The target is 5-formyltetrahydrofolate cyclo-ligase from Pseudomonadota.

Target sequence: MDKKSERARVLKERNALSTAKRGELNHALCSFLSDFLDSVKVQTIGAFLPIGSEPDISEVLKNWLRAGAARQVFLPVTEGKTMRFAFWDPAKPLKIGRFSVPEPTSDLFSEPPLLLVPCVALNKQGYRLGYGAGYYDRYLAACAEKPFTVGICFSEFCGLDFEAQTFDAKLNAVISDSGFSRF

Starting binder: QSSLEQLSPEEYRRVRRLMSEFLDRYAPPAGSRGEVVYFLDRLAAFLEKHNIDYNAGFRILAEVVRERRQ

Predicted complex (target, then binder):
């Protein structure tokens, strides 16, 4: 199955999840993510706020920030074909960026050592299927020191058979509603 | 497959004691990719040695970390 067909299939299925089923999966995923973030003791992370039918980790991020004064979250900001991670203060308004993605207005940028990466799907080898614009792939290729990458994806869309291409980013791990796994 | 295993109260106490020991031994702040990988590799080896489910290990370790913050 090629990536374009697989992306379309997964997005259709993810969009069709009932509110009750999505809530169930999202709750389990967020529980595992919260446990992971507290266990690893990292203070600075790159993350995302959900768009469309993505897993919604926003409450995990807010709770994690509240539990530690030194903790920081950076969110993606895009300009042209480039992406950077800007400091997020949850008390400040976001602007709407490319693809209707909310973006912080901060001019404080970082290359966080741990990155939570939204995935449409993941194959068995840990290659991410995104939305097709390549922002994460280019960001990771350009990093002088690559972060530890954790894909965020519902488990039914993990372990798929699509074939990765030369520039596709391979992630280090995934957190899903089934828990944590390394690639 | 089930995403959670229920532990008996005795097994929970055992795992909790072990996770506290792990944290005492291997708890540097993770500031870089290498430090995160090191920590995760040490945790995985410890969980295998003691026959602890990975997700239960993360959950109970997180509980210990949260309690120590208070």
């Amino acid at each position: 199955m090629d990536k374009k067909s697989e992306r379309a299939r997964v997005l259709k299925e993810r969009n069709a999840l009932s509110t009750a089923k999505r809530g169930e999966l999202n709750h389990a995923l967020c529980s595992f993510l919260s446990d992971f973030l507290d266990s690893v003791k990292v203070q600075t992370i790159g993350a995302f706020l959900p768009i469309g039918s993505e897993p919604d980790i926003s409450e995990v991020l807010k709770n994690w920030l509240r539990a530690g004064a030194a903790r920081q979250v950076f969110l993606p900001v895009t300009e042209g074909k480039t992406m950077r991670f800007a400091f997020w203060d949850p008390a400040k308004p976001l602007k709407i960026g490319r693809f209707s993605v909310p973006e912080p207005t901060s001019d404080l940028f970082s290359e966080p050592p741990l990155l939570l990466v939204p995935c449409v799907a993941l194959n068995k080898q840990g290659y991410r299927l995104g939305y097709g614009a390549g922002y994460y792939d280019r960001y990771l290729a350009a990093c002088a020191e690559k972060p530890f990458t954790v894909g965020i994806c519902f488990s039914e869309f993990c372990g798929l058979d699509f074939e990765a291409q030369t520039f596709d980013a391979k992630l280090n791990a995934v957190i899903s509603d089934s828990g944590f796994s390394r690639f | 497959q089930s995403s959670l295993e229920q532990l008996s109260p005795e097994e929970y106490r055992r795992v909790r004691r072990l996770m506290s020991e792990f944290l005492d031994r291997y708890a540097p702040p993770a500031g870089s990719r290498g430090e995160v990988v090191y920590f995760l590799d040490r945790l995985a080896a410890f969980l295998e040695k003691h026959n602890i489910d990975y997700n239960a290990g993360f959950r109970i370790l997180a509980e210990v970390v949260r309690e120590r913050r208070q």

Every effect described here is judged from a modelled complex, so structures and outcomes alike are computed rather than measured.

Q: What does L40F/F58V do to the starting binder?

A: The mutant is predicted to bind more weakly. In helix 2, binder Leu40 lies against target Phe36, Phe148 and Phe180; Phe40 gives up Phe148 and reaches Val40 and Arg182. In helix 3, binder Phe58 meets target Phe36, Ser39 and Phe180, while Val58 holds no lasting contact. Valine may be too short for this aromatic patch. The start remains the running best.

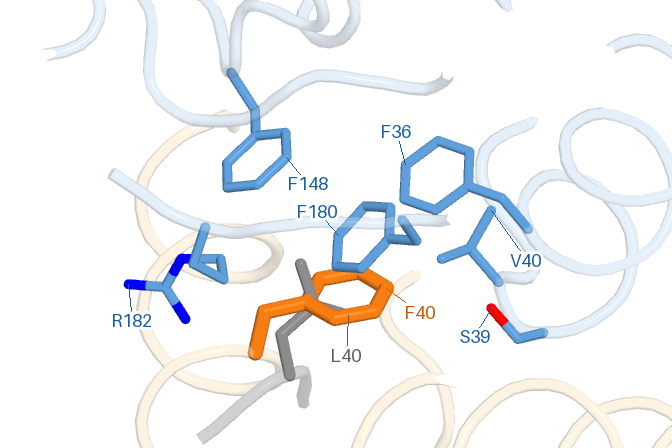
L40F beside target Phe36, Phe148 and Phe180, with the old side chain gray, the new one orange and target residues blue. Throughout, dashed lines are the polar contacts of just the one model drawn; the text follows the consensus of the predictions, so the two can differ.

Q: How about A62L/R66Q, in helix 3?

A: Predicted binding is far worse, and the model cannot place the binder reliably. Binder Ala62 rests on target Asp35, while binder Arg66 forms salt bridges with Asp35 and Asp38 and a hydrogen bond with Ser34. Glutamine lacks the charge for this acidic stretch, and leucine may crowd it. Neither is kept.

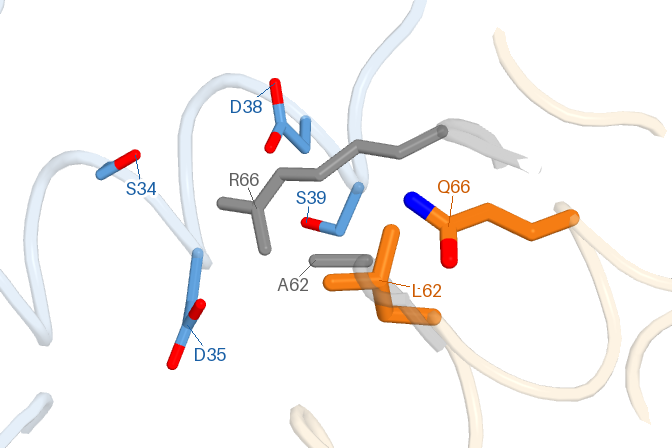
A62L/R66Q near target Ser34, Asp35 and Asp38.

Q: What comes of R59K/R69E?

A: This mutant is predicted to bind more tightly and becomes the running best. In helix 3, Lys59 only grazes target Asp35, giving up the arginine's salt bridge there and its hydrogen bond to Ser31. In the binder's tail, Arg69 pairs with target Asp38 but sits near the like-charged Arg71; Glu69 pairs with Lys41 instead. Binder Pro29 also settles on target Val40. Relief of repulsion may help, though neither change is tested alone.

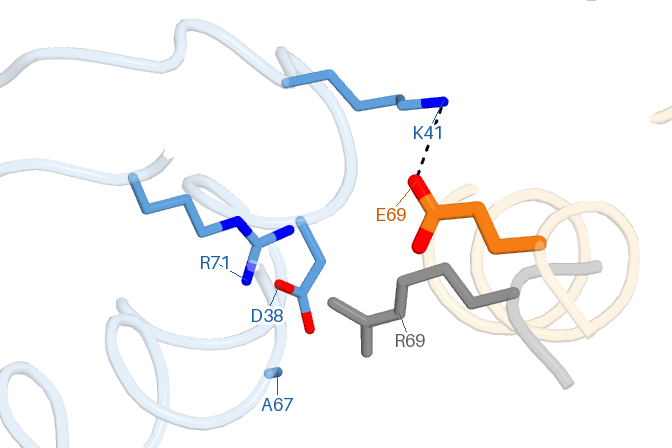
R69E among target Asp38, Lys41 and Arg71.

Q: Where does P29F/E69Q lead?

A: It is expected to reduce affinity, so the running best stands. Phe29, in a binder loop, loses proline's contact with target Val40, and neutral Gln69 loses the salt bridge to Lys41. New contacts elsewhere, including binder Ala30 against target Val42, apparently do not compensate.

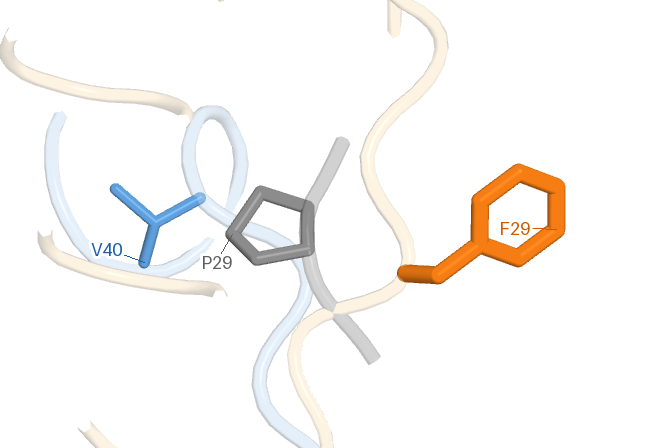
P29F beside target Val40.

Q: What happens with Y54R/F58G, in helix 3?

A: The binder is predicted to bind much more weakly, with no dependable placement, and the mutant is dropped. Both original rings lean on target Phe180, and binder Phe58 also covers Phe36. Arginine brings charge to a hydrophobic surface, while glycine removes a side chain and may loosen the helix.

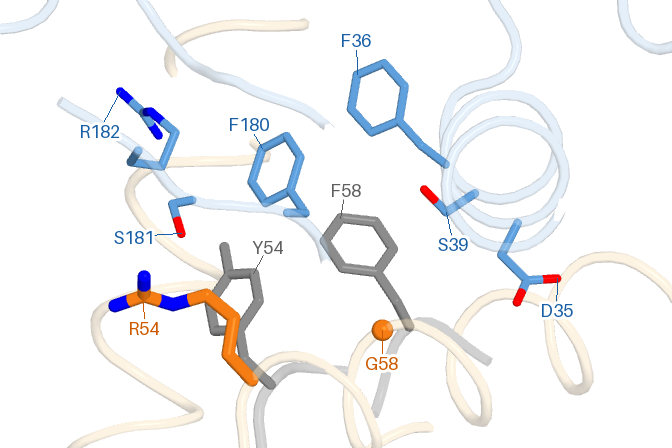
Y54R/F58G near target Phe36, Ser39 and Phe180.

Q: And A30G/S32N, in the loop before helix 2?

A: Binding is predicted to be worse, and neither change stays. Gly30 loses alanine's faint contact with target Gln43, while Asn32, like serine, just brushes Pro113. Such small differences do not explain the outcome.

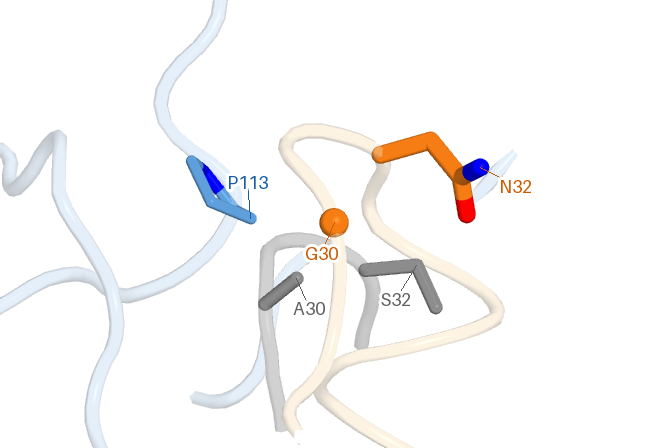
A30G/S32N near target Pro113.

Q: How does V36A/F58M fare?

A: A large drop in affinity is expected, leaving the running best as it is. In helix 2, Ala36 still touches target Phe148, but with less side chain than valine. Binder Met58 retains target Phe36 and Phe180 and loses Ser39. Thinner hydrophobic packing is a plausible cause, though the pair does not show which change matters.

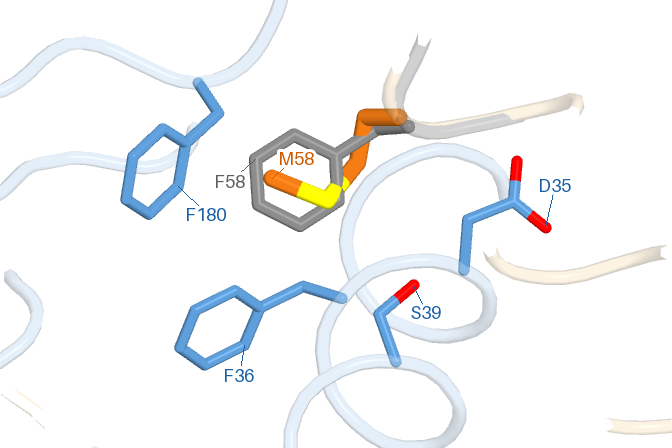
F58M beside target Phe36, Ser39 and Phe180.

Q: What is the effect of P29L/E69R?

A: The mutant is predicted to bind worse and is set aside. Binder Leu29 loses target Val40, while Arg69 trades Lys41 for Asp38 and again approaches Arg71. Both replacements of binder Pro29 forfeit the same contact, suggesting that its rigid ring positions the loop.

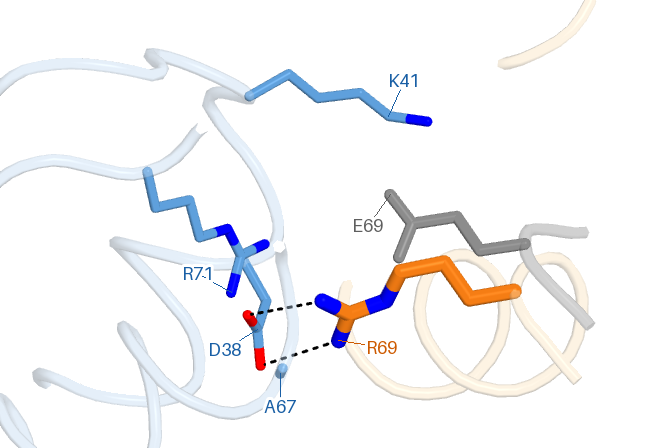
E69R among target Asp38, Lys41 and Arg71.

Q: What follows from G31A/L40H?

A: Predicted binding is far weaker, with no trustworthy arrangement of the complex, so both are discarded. In the running best, binder Leu40 meets target Phe36 and Phe148, a nonpolar setting that probably suits histidine poorly. Binder Gly31 only skims target Pro113, but its loop may need glycine's backbone freedom.

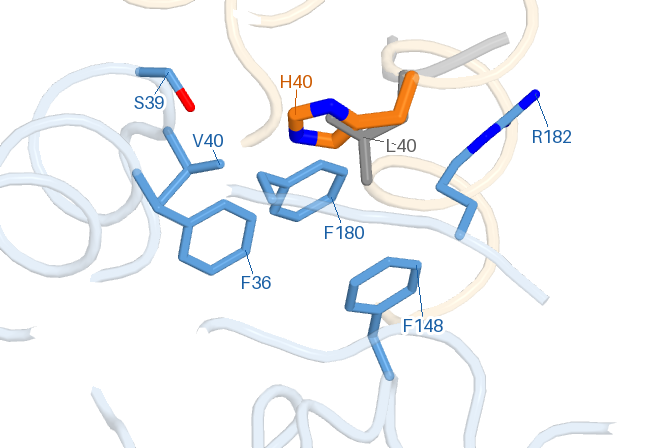
L40H near target Phe36, Phe148 and Phe180.

Q: What about D41E/N55W?

A: This pair is expected to reduce affinity sharply and is not kept. In helix 2, the longer Glu41 loses aspartate's salt bridge to target Arg182, although binder Glu48 picks one up. In helix 3, Trp55 still meets target Phe32 but loses asparagine's hydrogen bonds to the backbone of Ser178 and Phe180. Both sites may depend on a short polar side chain with the right reach.

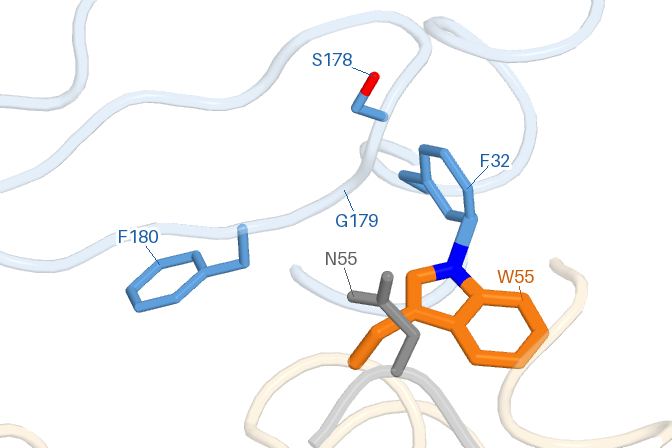
N55W beside target Phe32, Ser178 and Phe180.

Q: What does Y54F/F58M bring?

A: It is predicted to bind better and becomes the running best. Binder Phe54 keeps the contact with target Phe180 without tyrosine's hydroxyl, which may suit that nonpolar surface. Binder Met58 holds only target Phe36, and binder Asn55 loses its bond to Ser178, so the contacts do not explain the gain. Met58 can evidently be tolerated, which casts suspicion on V36A in the earlier pairing.

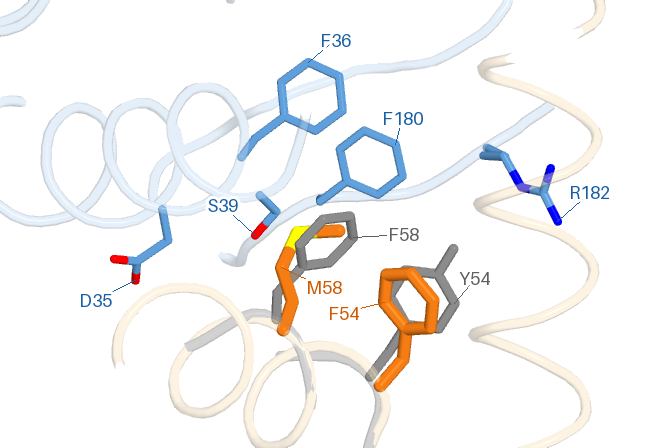
Y54F/F58M near target Phe36 and Phe180.

Q: How does S32G/V36I/E69R compare?

A: Tighter binding is predicted, and all three changes enter the running best. Binder Ile36 keeps target Phe148 and adds Val42, plausibly filling more hydrophobic space. In the loop, binder Gly32 grazes target Pro113 and Ala30 gains Lys41. Binder Arg69 returns to target Asp38, still near Arg71. Since arginine here appears in both improved and weakened mutants, its charge seems not to be decisive.

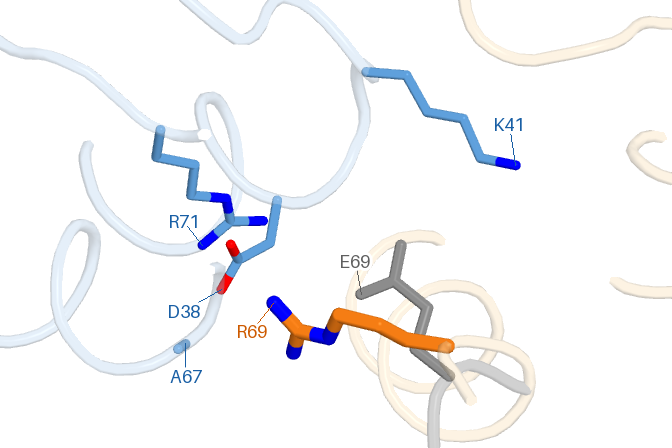
E69R with target Asp38, Lys41 and Arg71.

Q: What results from G31L/L40M?

A: The mutant is predicted to bind much worse and goes no further. Binder Met40 gains target Phe36 and a backbone hydrogen bond with Arg182 but leaves Phe148. Leu31 loses glycine's light contacts with target Val42 and Pro113, and binder Pro29 loses its backbone hydrogen bonds to Lys41 and Val42. The loop may need glycine, though both Gly31 replacements come with a change at binder position 40.

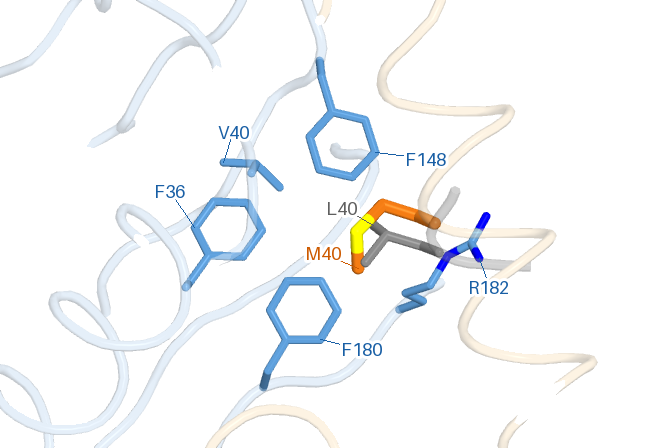
L40M among target Phe36, Phe148, Phe180 and Arg182.

Q: And A30L/R33E?

A: Predicted affinity is about the same, so the running best stays. Binder Leu30 rests on target Lys41 as alanine does. In helix 2, Arg33 lies along target Lys146, Pro147 and Phe148; Glu33 keeps Lys146 and hydrogen-bonds to its backbone and to Asn172. Binder Ile36 loses target Val42. The gains and losses may simply balance.

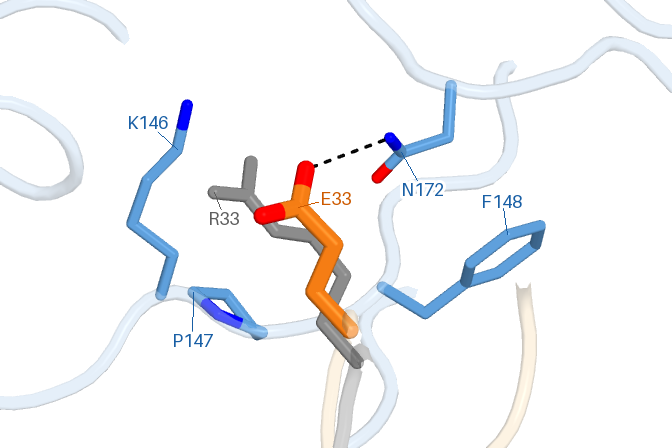
R33E near target Lys146, Pro147, Phe148 and Asn172.

Q: What does L40W/A62V do?

A: It is expected to reduce affinity and is not adopted. Binder Trp40 adds target Phe36 and Ala173 to leucine's partners, and Val62 adds Ser39. Meanwhile binder Pro29 and Ile36 let go of target Val42, and binder Asn55 leaves Phe32. The extra bulk may push other parts of the interface apart.

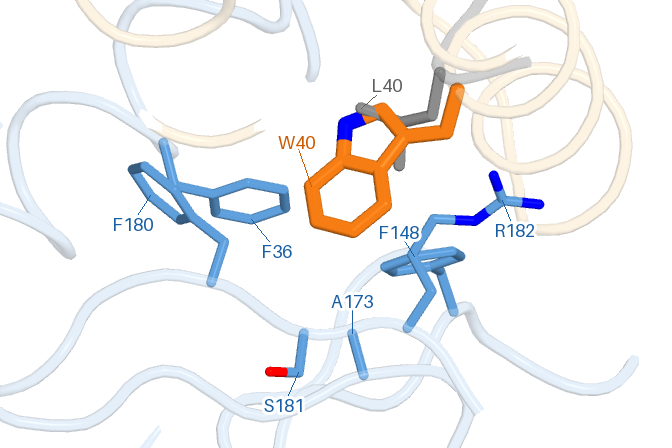
L40W among target Phe36, Phe148, Ala173 and Phe180.

The best design overall carries S32G/V36I/Y54F/F58M/R59K and is predicted to bind far more tightly than the start.

Final binder: QSSLEQLSPEEYRRVRRLMSEFLDRYAPPAGGRGEIVYFLDRLAAFLEKHNIDFNAGMKILAEVVRERRQ

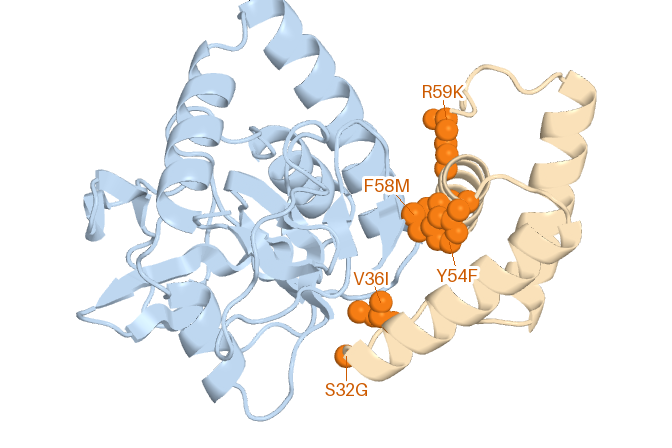
The final complex, with the target pale blue, the binder pale orange and side chains that differ from the start as orange spheres.

What, then, does this target want? The predictions favor hydrophobic cover for its Phe36, Phe148 and Phe180, supplied by binder Ile36, Val37, Leu40, Phe54 and Met58. Around that core, they favor binder Asn55 bonding to the target backbone, Asp41 pairing with Arg182, and a small Ala62 and positive Arg66 facing Asp35 and Asp38. Binder Pro29 and Gly31 appear to hold the loop along target Val40 to Val42, while binder positions 33 and 69 seem to accept either charge.

The predictions disfavor very small side chains at binder positions 36 and 58, polar or charged substitutes at 40 and 54, aromatic bulk at 40 and 55, and larger residues at 31 and 62. Because every mutant combines changes, each of these preferences remains an inference.